# A nanobody against a YgdI/YgdR-like lipoprotein

Our starting design is a nanobody that sits across the strands of its target, a YgdI/YgdR-like lipoprotein with an SH3-like domain, from Gammaproteobacteria. It uses all three CDR loops and some framework.

Target sequence: MRTMTMTKWAVLISAVGLAFAVSGCSSDYVMATKDGRMILTDGKPEVDDDTGLISYEDQQGNKMQINRDDVSQIIKR

Starting nanobody: QVQLQESGGGLVQAGGSLRLSCAVSGSDLSIYGAGWYRQAPGKQREFVASIWSDGRTGYRDSVKGRFTISRDNAKNTVYLQMNSLKPEDTAVYYCNAIVELPSLGGRLFMYWGQGTQVTVSS

Co-folded model of the target and the binder:
């Protein structure tokens, strides 16, 4: 599924890692939806009051959005 | 290293019952939460049920009262008891789990199973 993508990330890490090796405290957040879904995020979800959307990243680095009205709870681990 | 394997699917007549199992394998892990999803041909994957480590559950409205999610922490297995099955329940059922890995500082990771076919004949 993501083997070629992992190769590209390895190149990125080597280029950036020298300059930014001290960054990257990761925090897991879990969003519970009103219907009961569990969404695991990498980093803090961002609520945009103007659009009514929550933006987040999954653990594969994909940028995602969900309607804030569908979310009942945001839990920081 | 962590794998989820669904079982218990099959062909059943309307009104019947099936019990799906999702075995979570791997060393030194705990299940933070787990869920069942389903996908019928030509449709989007949809949420069915969830269970959290604190025992909270959630269900899709169309299955409430007919389906029950449960877990056996000693076996690291999650179950979906499906009663009063209807033809519209026909789908491939997938489990997922959010797993806590103490060896990785207690970080959470999400894993998916490969799916098990449930077919409900009228």

Numbering runs sequentially along each chain, with no antibody scheme. Every structure is modelled, and each mutation's effect is inferred from prediction rather than measured.

In the middle, the nanobody's Trp52, Ile98 and Met110 cover a hydrophobic patch made of the target's Val30, Ala32, Met38 and Leu40. On one side, framework Phe47 rests against target Asp35, Gly36 and Arg37, while binder Ser50 and Arg56 hydrogen-bond to the Gly36 backbone and Gln73, respectively.

On the other side, CDR3 forms salt bridges from Glu100 to target Arg77 and from Arg107 to target Asp28. Binder Tyr32 and Leu108 also lean on Arg77. Each variant is compared with the parent, the best design so far, and mutated positions are always the nanobody's.

## Small residues and the CDR3 loop

We begin with Gly58 to Ser in CDR2, which scores level with the parent. Either residue only grazes target Asp35 and Gly36, so the hydroxyl seems to fit without finding a partner. Glycine stays.

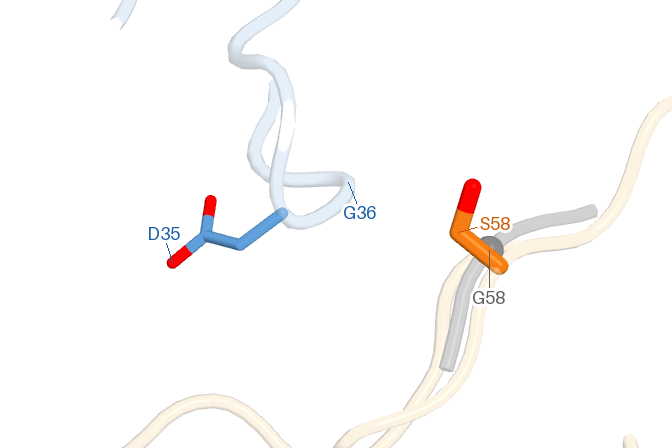
Gly58 to Ser near Asp35 and Gly36, with the old residue in gray, the new one in orange and the target in blue. Each close-up shows one of several predicted models, with close polar atoms joined by dashes; the description keeps to bonds found in a majority of the models.

Gly35 to Ser, in CDR1, is predicted to bind more tightly. Position 35 brushes target Met38 before and after, but binder Trp52 now also packs against target Ile75. Serine may steady the surrounding structure and help that ring settle. This becomes the parent.

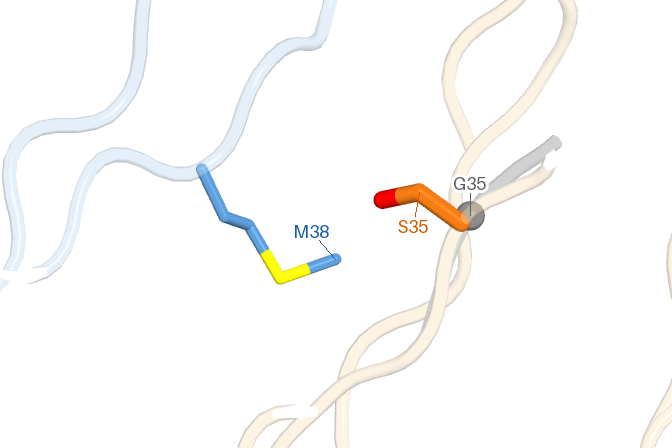
Gly35 to Ser beside target Met38.

With Pro102 to Arg in CDR3, the ranking hardly moves. Neither residue keeps a contact with the target, which may explain why so different a side chain is tolerated. We keep proline.

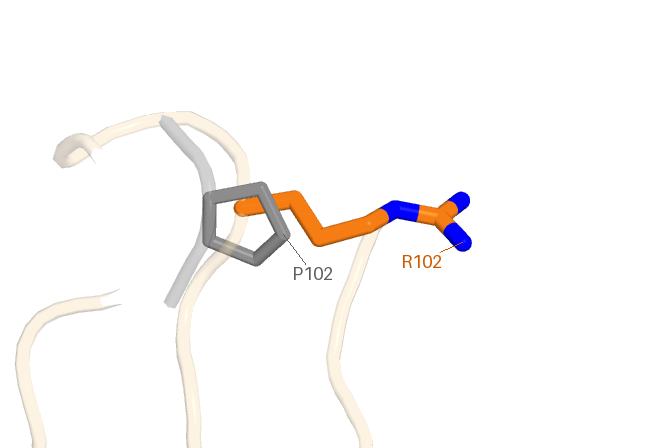
Pro102 to Arg, with the old binder laid onto the new pose and no target residue near enough to draw.

## CDR1 beside Met38

Gly33 to Asp scores far below the parent. The glycine lies just within reach of target Met38, and with aspartate the model finds no reliable binding arrangement. A carboxylate would be costly to bury beside this hydrophobic patch.

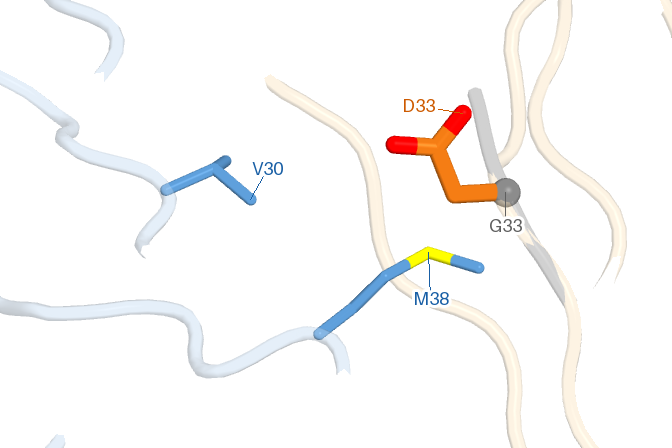
Gly33 to Asp, laid onto the parent's pose, with target Val30 and Met38.

Gly33 to Tyr also ranks far lower, again without a trustworthy pose. Charge therefore cannot be the whole explanation. There may be little room for a side chain, or the loop may need glycine's backbone freedom, so Gly33 remains.

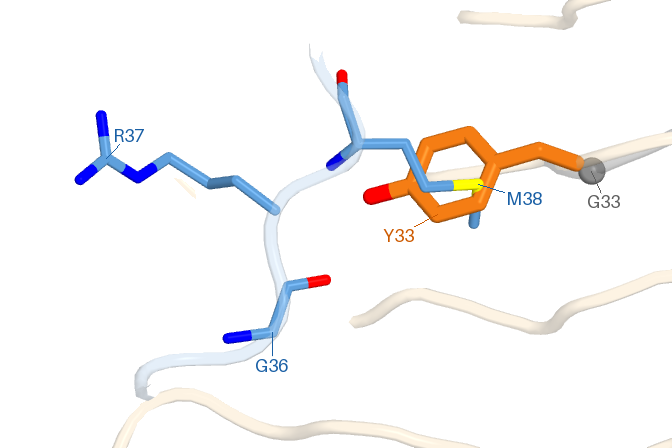
Gly33 to Tyr, laid onto the parent's pose, with target Gly36, Arg37 and Met38.

## Around Asp28 and Arg77

Next come Tyr32 to Trp, Leu108 to Glu and Phe109 to Tyr, together predicted to bind far more weakly. In the parent, Tyr32 packs on target Val30 and Arg77, and Phe109 skims Leu40 and Gln59. Leu108 rests on target Leu40 and Arg77 while its backbone hydrogen-bonds to Asp28 and Gln59. The variant has no convincing pose. Glutamate near Asp28 could be unfavorable, but we cannot separate the mutations.

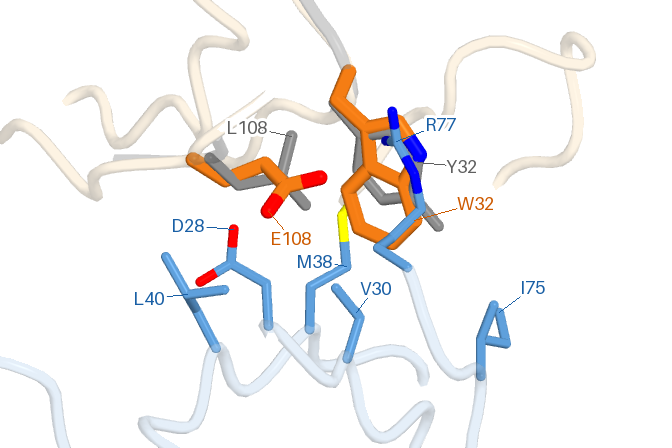
Leu108 to Glu and Tyr32 to Trp, laid onto the parent's pose, with target Asp28, Val30, Leu40 and Arg77.

Arg107 to Val, on its own, scores far below the parent. The salt bridge to target Asp28 gives way to a glancing contact. Valine is short and uncharged, so losing that pairing is the likely cost.

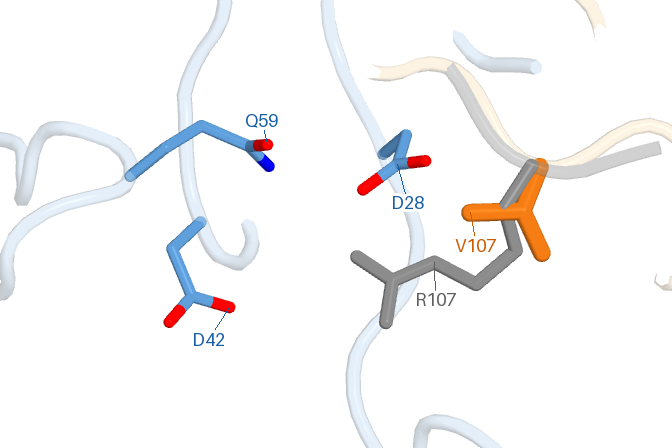
Arg107 to Val, with target Asp28, Asp42 and Gln59.

Combining Tyr32 to Trp, Leu108 to Ser and Phe109 to Gln ranks far lower, although the contacts look respectable. Trp32 keeps target Val30 and Arg77 and adds Ile75. Ser108 retains the backbone bonds and Leu40 contact, trading packing on Arg77 for a hydrogen bond. Gln109 stays marginal, and binder Glu100 gains packing on Arg77. These contacts do not explain the drop, though lost hydrophobic bulk might contribute.

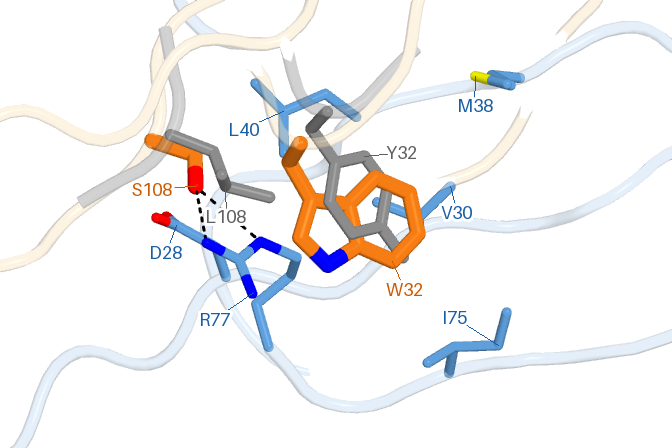
Leu108 to Ser and Tyr32 to Trp, with target Asp28, Val30, Leu40, Ile75 and Arg77.

For Arg107 to Asn, the prediction is weaker binding. Asparagine makes no lasting target contact where arginine paired with Asp28. Polarity alone appears insufficient, and Arg107 stays.

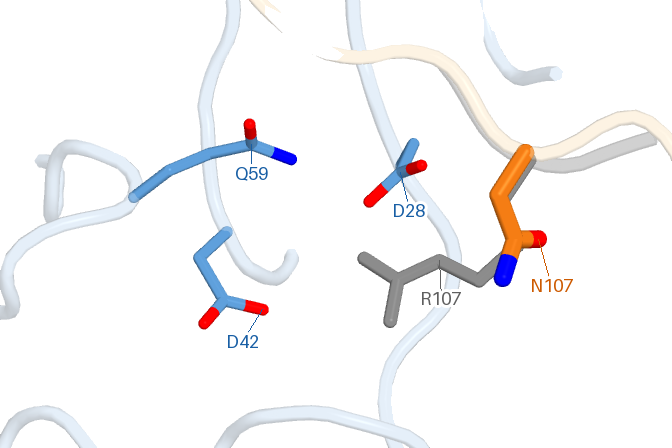
Arg107 to Asn, with target Asp28, Asp42 and Gln59.

Ser35 to Gly, Arg107 to Val and Phe109 to Met together score far below the parent. Position 109 had only light contacts, and no dependable pose now emerges. The result fits what we have seen, since this undoes the helpful serine and removes the bridge to target Asp28. Methionine's share is unknown.

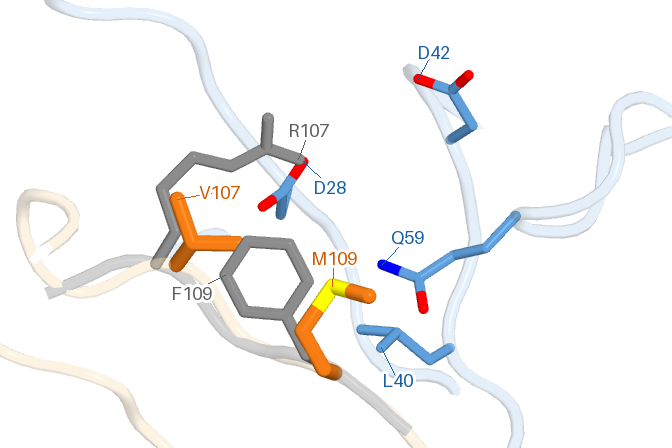
Phe109 to Met and Arg107 to Val, with target Asp28, Leu40, Asp42 and Gln59.

## The rim of the interface

Asp54 to Ser, Gly58 to Ser and Pro102 to Arg, taken together, rank higher and give us a new parent. Positions 54 and 102 still have no steady target contact, and 58 still grazes target Gly36. The new packing is elsewhere, between framework Tyr37 and the target's Arg37.

The mutations at 58 and 102 each made little difference alone, but Asp54 to Ser is never tested separately, so credit belongs to the set. Its more positive net charge might suit this aspartate-rich target surface.

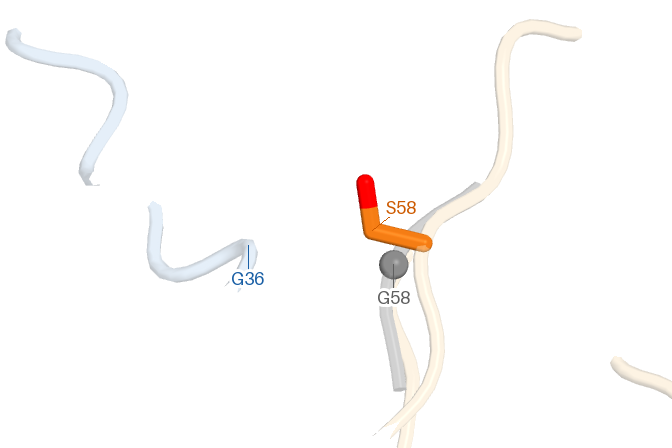
Gly58 to Ser beside target Gly36.

## The hydrophobic patch and its borders

Leu108 to Tyr is predicted to bind more weakly. The backbone bonds survive, as does packing on target Asp28, Leu40 and Arg77, and both the new ring and binder Ile98 reach Val30. However, binder Tyr32 loses Arg77 and Trp52 loses Ile75. The larger side chain seems to gain contact at its neighbors' expense, and leucine stays.

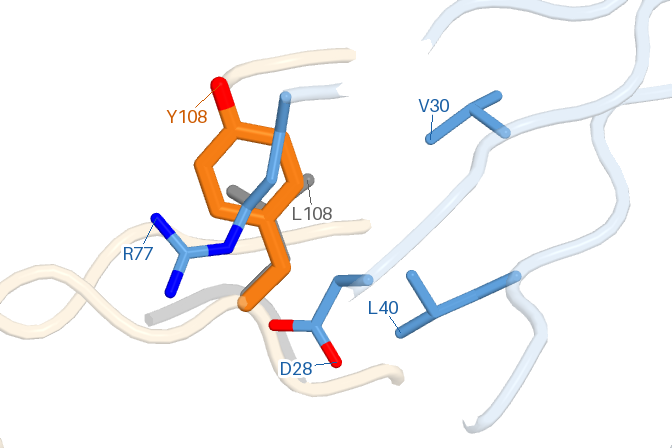
Leu108 to Tyr, with target Asp28, Val30, Leu40 and Arg77.

Tyr32 to Leu, Leu108 to Ile and Met110 to Leu land far below the parent in the ranking. The original residues cover target Val30, Leu40 and Arg77, and their replacements yield no credible pose. All are hydrophobic, which suggests that shape matters too, though we cannot say at which position.

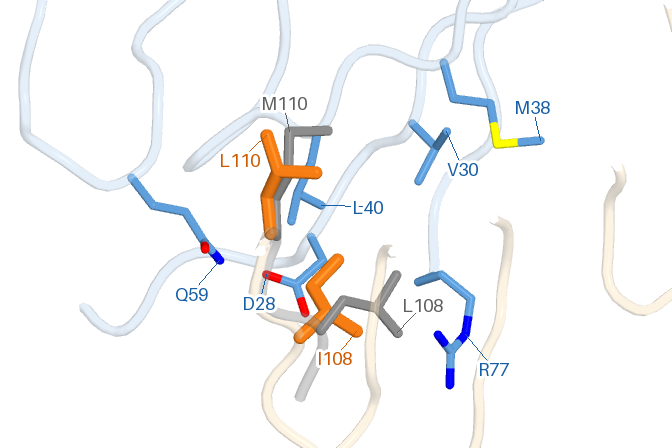
Leu108 to Ile and Met110 to Leu, laid onto the parent's pose, with target Val30, Met38, Leu40 and Arg77.

Arg107 to Lys scores about the same as the parent. Lysine preserves the salt bridge to target Asp28. Set beside valine and asparagine, this points to a long, positive side chain as the requirement. Arginine is retained.

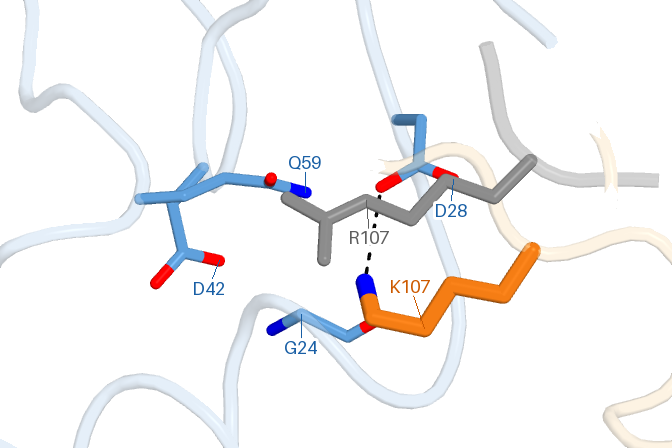
Arg107 to Lys, with target Asp28, Asp42 and Gln59.

With Ala34 to Trp, Trp52 to Val and Phe109 to Ile, predicted binding is weaker, and the nanobody docks differently. Trp52 covered target Val30, Ala32, Met38 and Ile75, whereas Val52 packs on Gln73 and Ile75. The light contacts move too: position 34 from Met38 to Gln73, and 109 from Leu40 and Gln59 to Met38. Losing the broad ring at 52 is a plausible cause, but is not isolated.

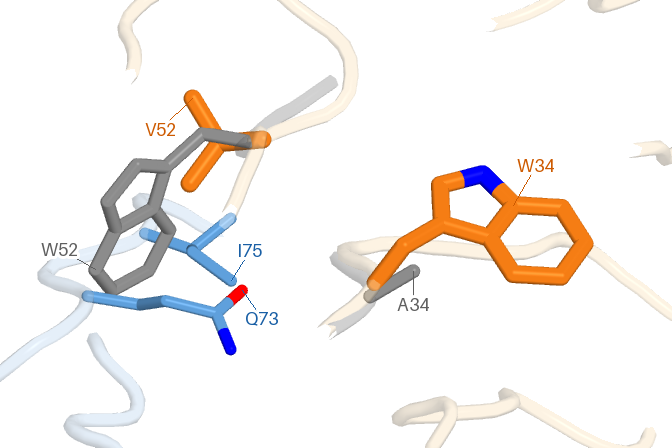
Trp52 to Val and Ala34 to Trp near target Gln73 and Ile75, with the old binder laid onto the new pose.

Ala34 to Lys, Ser50 to Gly and Arg56 to Met rank far lower, and no pose can be trusted. This puts a charge at a position bordering target Met38 and removes the hydroxyl that bonds to the Gly36 backbone. Arg56, in this parent, only brushes target Ala32 and Gln73. Any of the three could contribute, and none is kept.

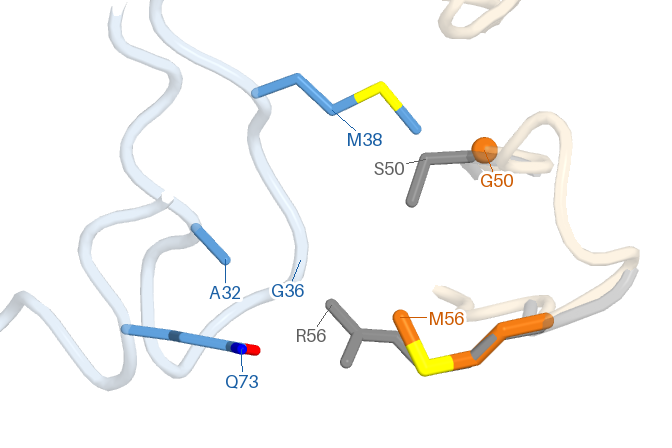
Ser50 to Gly and Arg56 to Met, laid onto the parent's pose, with target Ala32, Gly36, Met38 and Gln73.

## What this target wants

The best design carries Gly35 to Ser, Asp54 to Ser, Gly58 to Ser and Pro102 to Arg. It ranks far above the start, with moderate confidence in its predicted interface.

Final nanobody: QVQLQESGGGLVQAGGSLRLSCAVSGSDLSIYGASWYRQAPGKQREFVASIWSSGRTSYRDSVKGRFTISRDNAKNTVYLQMNSLKPEDTAVYYCNAIVELRSLGGRLFMYWGQGTQVTVSS

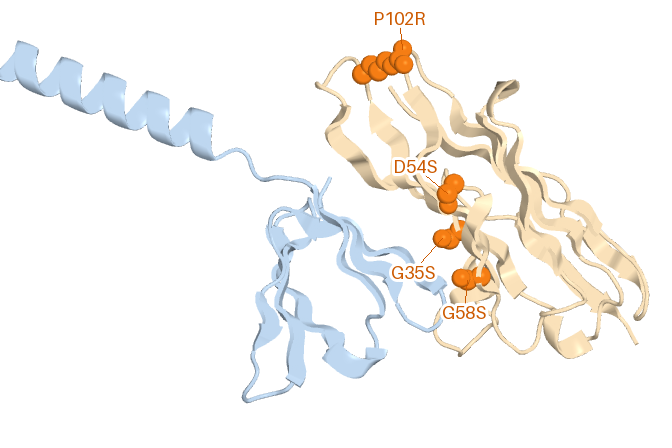
The final complex, with the target in pale blue, the binder in pale orange and the changed side chains as orange spheres.

The predictions favor a closely fitted hydrophobic center: binder Trp52, Ile98, Leu108 and Met110 over target Val30, Ala32, Met38, Leu40 and Ile75. They favor arginine or lysine at 107 for target Asp28, and leucine over tyrosine at 108, whose backbone bonds to Asp28 and Gln59.

The best model also meets target Arg77 with Glu100 and Tyr32, the Gly36 backbone with Ser50, and Arg37 with the aromatic Tyr37 and Phe47. None of these binder residues is tested alone.

Near target Met38, the predictions favor glycine at binder position 33 and serine at 35. They argue against charge or bulk at 33, a neutral residue at 107, and replacing several packing residues at once. The gains come from positions with little or no direct contact, while the main contact residues stay in place.